The target is a dinitrogenase iron-molybdenum cofactor biosynthesis domain-containing protein from the Terrabacteria group.

Target sequence: MKIAVASEGKYVSGHFGHCEGFTIYQVEDKKIKNEEFKPNPGHKPGYLPVFLKELDVNIVISGGMGATAQEIFNENGIEVVVGAEGLCSDTVEKFIKGELKSTGSVCTEHAHEGHCSE

Starting minibinder sequence: SEFFRNFDYDGLSEEDKDLLADMFYGDPGYADEESVERALEIFDKQGLTEKYASLSPREKVRALFKEMARDAMENPAEFYNR

Structure prediction before any mutation:
Amino acid sequence: MKIAVASEGKYVSGHFGHCEGFTIYQVEDKKIKNEEFKPNPGHKPGYLPVFLKELDVNIVISGGMGATAQEIFNENGIEVVVGAEGLCSDTVEKFIKGELKSTGSVCTEHAHEGHCSE
Amino acid sequence: SEFFRNFDYDGLSEEDKDLLADMFYGDPGYADEESVERALEIFDKQGLTEKYASLSPREKVRALFKEMARDAMENPAEFYNR
Repeated sequence: MKIAVASEGKYVSGHFGHCEGFTIYQVEDKKIKNEEFKPNPGHKPGYLPVFLKELDVNIVISGGMGATAQEIFNENGIEVVVGAEGLCSDTVEKFIKGELKSTGSVCTEHAHEGHCSE
Repeated sequence: SEFFRNFDYDGLSEEDKDLLADMFYGDPGYADEESVERALEIFDKQGLTEKYASLSPREKVRALFKEMARDAMENPAEFYNR
């Protein structure tokens, strides 16, 4: 499977649309087999969902992401994890182990909606 | 869809491009009423709001963003070539 992490250098970006790019991890048998950086192609609305879909990305991880963008990723079969922070590689290792939760930001008590980068 | 063909995103000011991108990709607290009104102004000047005339301002912006993204997903060659 392919996991894209919104990146600033080696760290997870808190700003999905304005990140430097995406670190793409190929994961097989719960191990990272390949790592490649793809520069951000531009932040025009709709560009990033197309870009990641055409890279065959299955999961996208970010520090934050707006609700509309999350809906578009989900509608296109891409799982979204928000509220991540720290090193990109550490975040992917946590995800592989089932230790990374999309609710890492402040959650509202009314549903599993809305993740805040705060 | 017709949204892609009628929308000149590249002709927008950098401020307006950042506004639309931040609303689409930003965190849940970013879209205040002034931002929604400006986004509708941008879309309205290019004749893109008529399809959703019955929706509230926020619903219009959200619907237009979804149109834009769905058009890009359905027509990737046109999306990359404009």

All structures and binding outcomes here are computed predictions, not measurements.

## Design 1: Tyr25Phe

Next to the starting binder, our first working design, the Tyr25Phe variant is predicted to bind the target worse. Tyr25, in binder helix 1, lies against target Phe16, Gly17, Leu48 and Ala69 and hydrogen bonds to the target backbone at Lys44, Gly46, Tyr47 and Leu48. Phenylalanine keeps that packing but loses those bonds, along with contact to target His43, Pro45 and Pro49. Only the hydroxyl differs, so it probably anchors the ring in this site. Tyr25 stays.

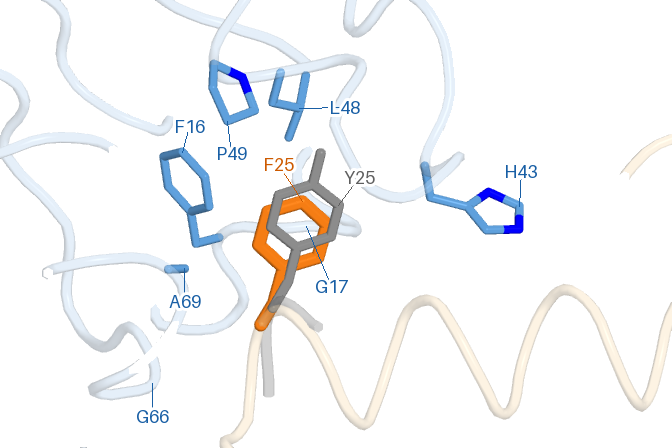
Tyr25Phe among target residues including Phe16, His43 and Leu48, with the old side chain gray, the new one orange and the target's residues blue. In every panel, a dashed line is a polar contact in that particular model; some don't hold up in repeat predictions, and the text doesn't count them.

## Design 2: Tyr25Gln, Arg62Asn, Phe79Tyr

Together, Tyr25Gln, Arg62Asn and Phe79Tyr are expected to weaken binding. Gln25 is polar but has no ring to fill the site, and it contacts only target Gly17. In helix 3, the short, neutral Asn62 gives up arginine's salt bridge to target Glu71 and hydrogen bond to Thr68. In helix 4, Tyr79 shifts from target Gly46 and Tyr47 to Lys44 and Pro45. Its new hydrogen bonds there apparently cannot cover the losses, and the set is dropped.

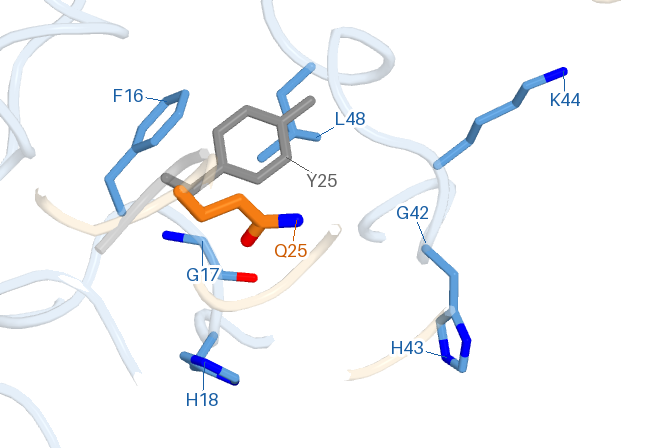
Tyr25Gln, with target residues including Gly17, His43 and Lys44.

## Design 3: Pro28Ala

The modelled complex between the target and the binder bearing Pro28Ala is likely about as tight as with the working design. Neither residue at this binder loop position makes lasting contact with the target, which fits a neutral result. Pro28 remains.

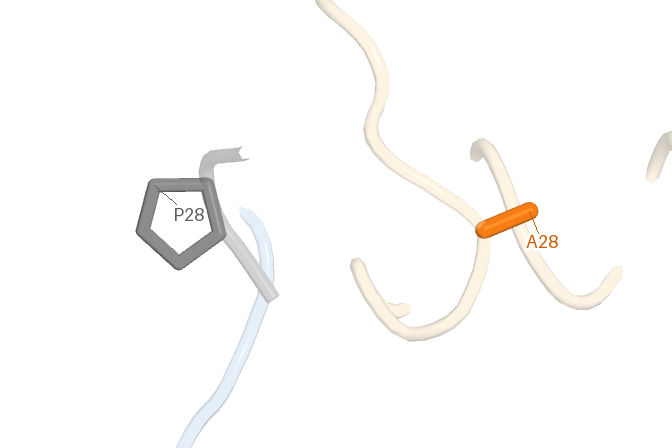
Pro28Ala, with the old binder overlaid on the new pose and no target residue near enough to draw.

## Design 4: Tyr9Phe, Ala21Leu, Phe24Ile

Compared with the working design, the variant with Tyr9Phe, Ala21Leu and Phe24Ile is predicted to bind worse. Phe24, in helix 1, spans the target's Pro45 and Gly46 loop and its helix at Thr68, Ala69 and Ile72. The shorter, branched isoleucine reaches only Ile72. Leu21 trades alanine's packing on target His43 for glancing contacts, and Phe9, in a binder loop, keeps target Pro45 but loses Lys44. Losing the bridging ring is a plausible cause, though it is not isolated here. None is kept.

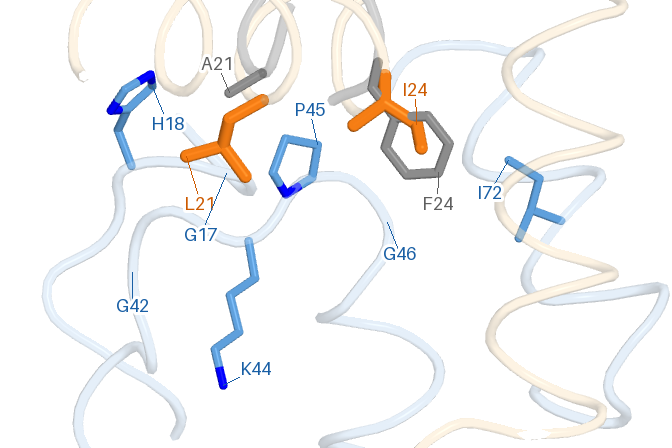
Phe24Ile and Ala21Leu, with target residues including His18, Pro45 and Ile72.

## Design 5: Phe65Leu

Phe65Leu is expected to improve binding. In helix 3, Phe65 rests against target Pro45, whereas leucine only brushes Pro45 and Thr68. Meanwhile binder Arg62 and Lys66 gain packing against target Thr68, and binder Arg70 forms a salt bridge with target Glu71. A smaller hydrophobic residue may let helix 3 sit better against the target helix, even though binder Tyr25 loses its contacts with target Pro45 and Gly46. Leu65 joins the working design.

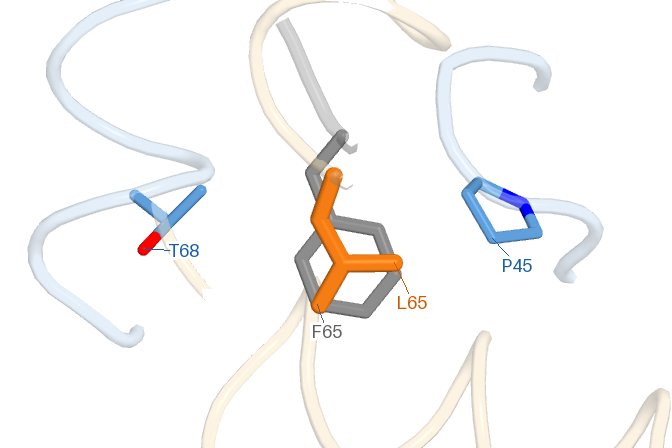
Phe65Leu beside target Pro45 and Thr68.

## Design 6: Asp10Tyr, Arg70Val, Phe79Arg

With Asp10Tyr, Arg70Val and Phe79Arg in the binder, the complex is predicted to be far looser than with the working design. Tyr10 removes a salt bridge from a binder loop to target Lys44, and Val70 removes those from helix 3 to target Glu71 and Glu75. Arg79 keeps phenylalanine's contact with target Tyr47, loses Lys44 and pairs with Glu54. That new charge pairing seems a poor exchange for the old ones, and all three are discarded.

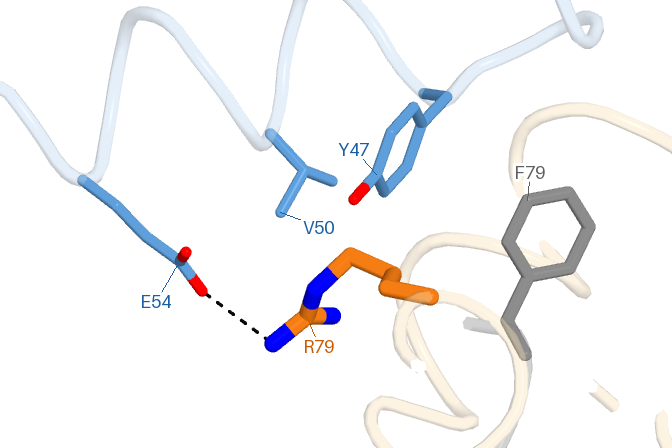
Phe79Arg with target Tyr47, Val50 and Glu54, the old binder overlaid on the new pose.

## Design 7: Tyr25Glu

Next to the working design, the Tyr25Glu variant has weaker predicted binding. Glutamate still touches target Phe16 and Gly17 and hydrogen bonds to His43. However, it loses tyrosine's packing on target Leu48, Pro49 and Ala69 and its bonds to the backbone of Lys44, Tyr47 and Leu48. A carboxylate is costly to bury and probably cannot reach as deep as the tyrosine hydroxyl. Tyr25 is retained.

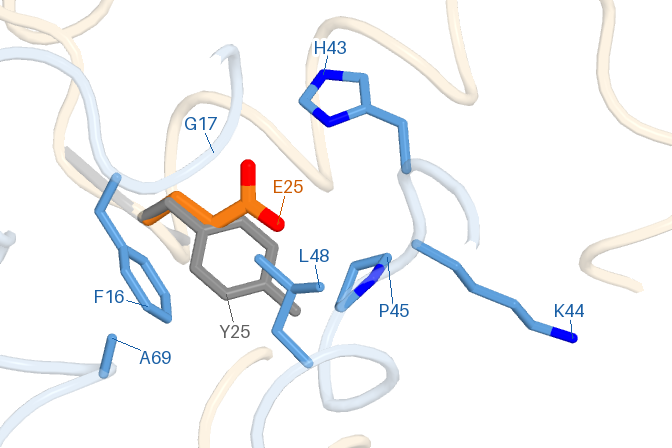
Tyr25Glu, with target residues including Phe16, His43 and Leu48.

## Design 8: Leu20Ile, Tyr25Glu, Met68Leu

The combination of Leu20Ile, Tyr25Glu and Met68Leu is expected to weaken binding. Ile20, in helix 1, meets target Pro45 more fully than leucine does, and Leu68, in helix 3, preserves methionine's contact with that proline. Glu25 again lacks tyrosine's reach to target Leu48 and its neighbours. Since it is unfavorable alone, it is the likeliest cause. The working design is unchanged.

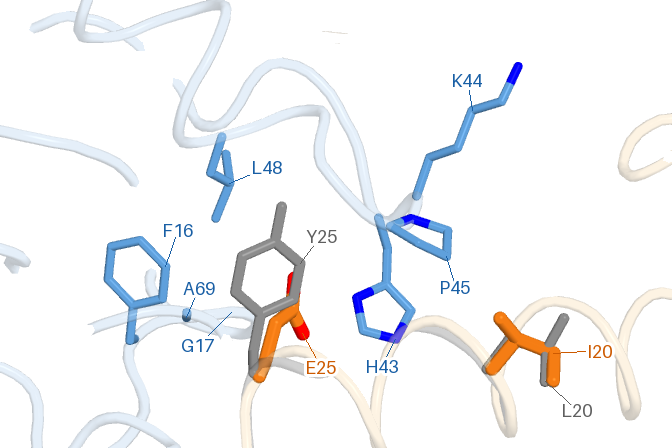
Tyr25Glu and Leu20Ile, with target residues including Phe16, His43 and Pro45.

## Design 9: Phe24Lys

The computed complex with the binder bearing Phe24Lys is likely far looser than with the working design. Phe24 occupies a largely nonpolar patch that includes target Pro45, Pro49, Ala69 and Ile72. The lysine variant cannot be placed reliably on the target, so there are no new contacts to interpret. Presumably a flexible, charged side chain is a poor stand-in for the ring. Phe24 stays.

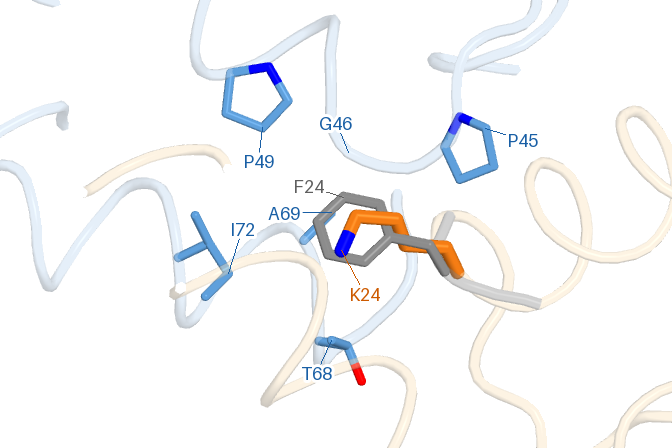
Phe24Lys, with target residues including Pro45, Pro49 and Ile72.

## Design 10: Asp18Val, Pro28Leu, Met68Tyr

Against the working design, the variant with Asp18Val, Pro28Leu and Met68Tyr is predicted to bind better. Val18, in helix 1, gives up a hydrogen bond to target His43, and position 28 remains off the interface. Tyr68 packs against target Pro45 as methionine does, while binder Tyr80 gains a hydrogen bond to target Glu54. Aromatic rings often stack well on proline, which may help, but no single substitution can take the credit. All three are carried forward.

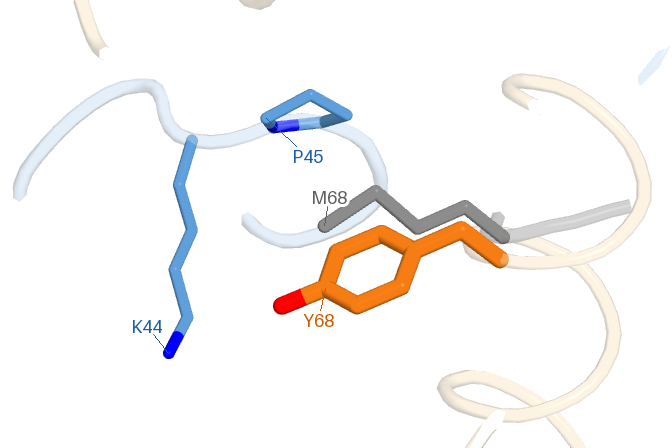
Met68Tyr beside target Lys44 and Pro45.

## Design 11: Ser56Pro

Ser56Pro is expected to leave binding about as it is. Proline restricts the backbone, but neither it nor serine engages the target from this binder loop. The working design keeps Ser56.

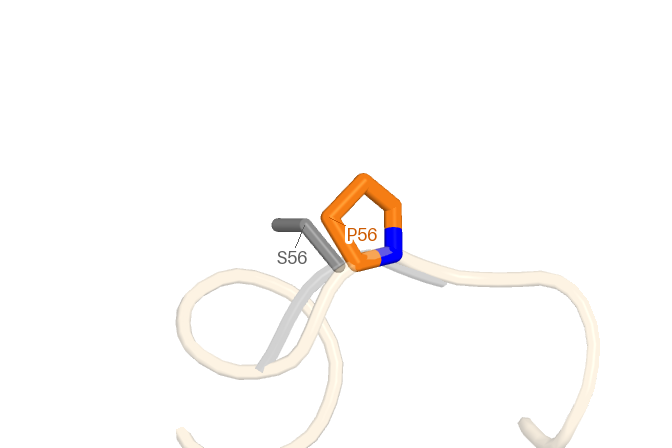
Ser56Pro, with no target residue close enough to show.

## Design 12: Arg62Trp, Arg70His, Phe79Asp

When the binder carries Arg62Trp, Arg70His and Phe79Asp, the predicted complex is far looser than with the working design. Trp62 only grazes target Thr68 and loses the salt bridge to Glu71. His70 touches target Ile72 and hydrogen bonds to Glu75, but lacks arginine's salt bridges. Asp79 reduces the packing on target Lys44, Gly46 and Tyr47 to a faint touch on Tyr47. Lost charge pairing and lost packing may both contribute, and the set is dropped.

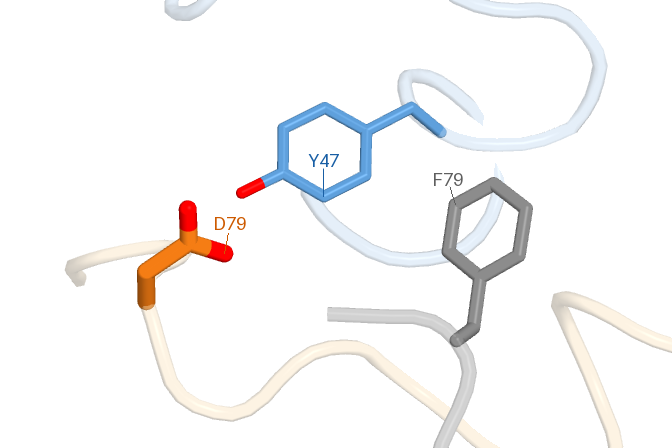
Phe79Asp near target Tyr47, with the old binder overlaid on the new pose.

## Design 13: Tyr9Phe, Phe24Ala, Tyr25Glu

Next to the working design, the variant with Tyr9Phe, Phe24Ala and Tyr25Glu is predicted to bind far worse. Ala24 hardly reaches the patch that phenylalanine fills, and Glu25 loses tyrosine's side-chain bonds to the target backbone. Phe9 lets go of target Lys44, as does binder Asp10. Removing both neighbouring rings probably hollows out the core of the interface. None is kept.

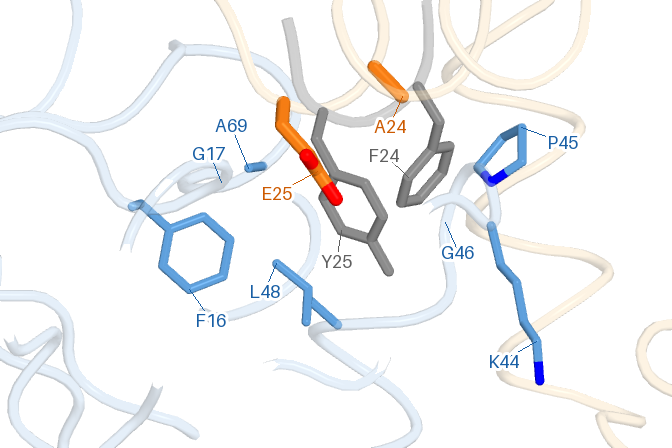
Tyr25Glu and Phe24Ala, with target residues including Phe16, Pro45 and Ala69.

## Design 14: Phe24Met, Tyr68Trp, Phe79Gln

Phe24Met, Tyr68Trp and Phe79Gln are together expected to weaken binding. Met24 holds target Pro45, Thr68 and Ala69 but misses Gly46, Pro49 and Ile72, suggesting that shape matters as well as hydrophobicity. Trp68 adds target Lys44 to its Pro45 contact, while Gln79 only skims the surface that phenylalanine covers. Binder Asp10 also loses its salt bridge. The working design stands.

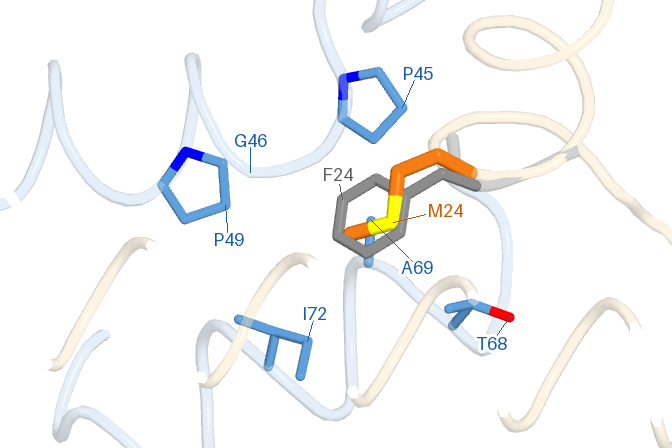
Phe24Met, with target residues including Pro45, Ala69 and Ile72.

## Design 15: Glu2Asn, Asp32Ser, Glu67Asp

The modelled complex with the binder bearing Glu2Asn, Asp32Ser and Glu67Asp is likely tighter than with the working design. Positions 2 and 32 lie in loops and 67 in helix 3, and none holds a target contact before or after. Binder Pro76 gains packing on target Val50, while binder Arg62 and Phe79 lose some of theirs. These contacts do not explain the gain. All three substitutions are carried forward.

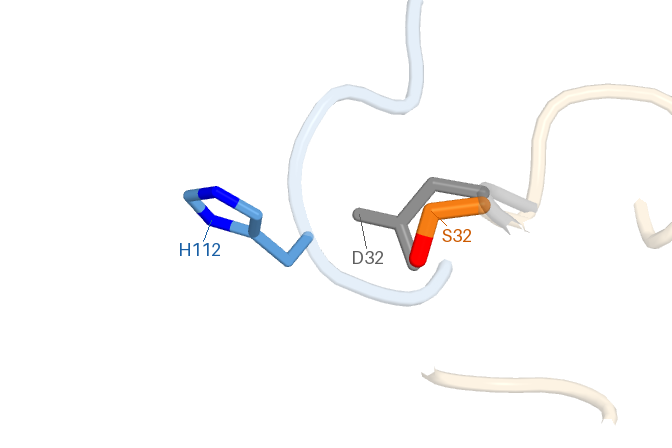
Asp32Ser and target His112, with the old binder overlaid on the new pose.

## Design 16: Ala31Ser

Relative to the working design, the Ala31Ser variant is predicted to bind worse. Neither residue has a stable target contact from this loop. Binder Pro76 leaves target Val50, but binder Phe79 and Tyr80 gain packing, so the contacts offer no clear reason. Ala31 stays.

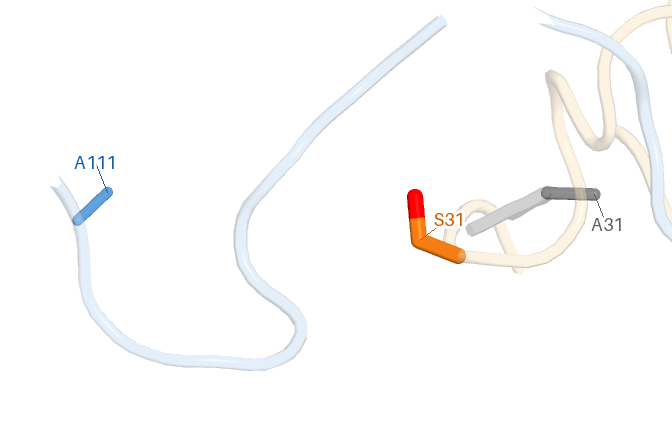
Ala31Ser and target Ala111.

## What this target wants

Design 15 is the best overall, with far better predicted binding than the start. It carries Glu2Asn, Asp18Val, Pro28Leu, Asp32Ser, Phe65Leu, Glu67Asp and Met68Tyr.

Final sequence: SNFFRNFDYDGLSEEDKVLLADMFYGDLGYASEESVERALEIFDKQGLTEKYASLSPREKVRALLKDYARDAMENPAEFYNR

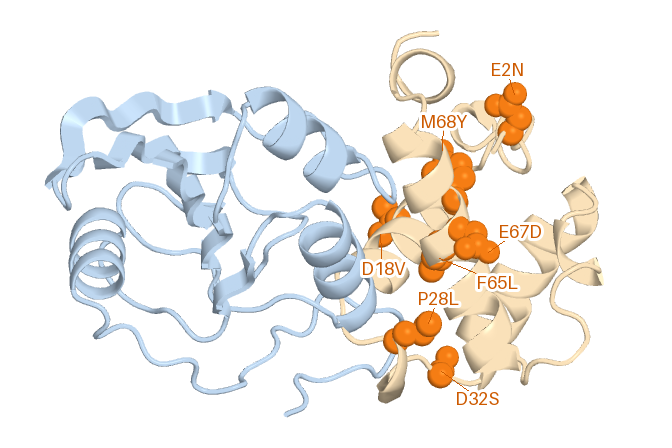
The whole final complex, with the target pale blue, the binder pale orange and side chains that differ from the start as orange spheres.

The predictions favor an aromatic pair on binder helix 1. Phe24 bridges the target's Pro45 loop and Ile72 helix, while Tyr25 supplies both a ring for packing and a hydroxyl for the target backbone.

On helix 3, they favor leucine over phenylalanine at 65 and accommodate tyrosine at 68, both against target Pro45. They also appear to favor positive side chains at binder 62, 66 and 70, near target Glu71 and Glu75, and an acid at binder 10, opposite target Lys44. That reading rests on contacts and combined substitutions only. Binder Met73 and Tyr80 add packing around target Val50 but are never varied.

Avoid shrinking or charging positions 24 and 25, removing the Tyr25 hydroxyl, or stripping the salt bridges. Binder Phe79 is less certain: it is only ever replaced alongside other residues, and it has no steady target contact in the final complex.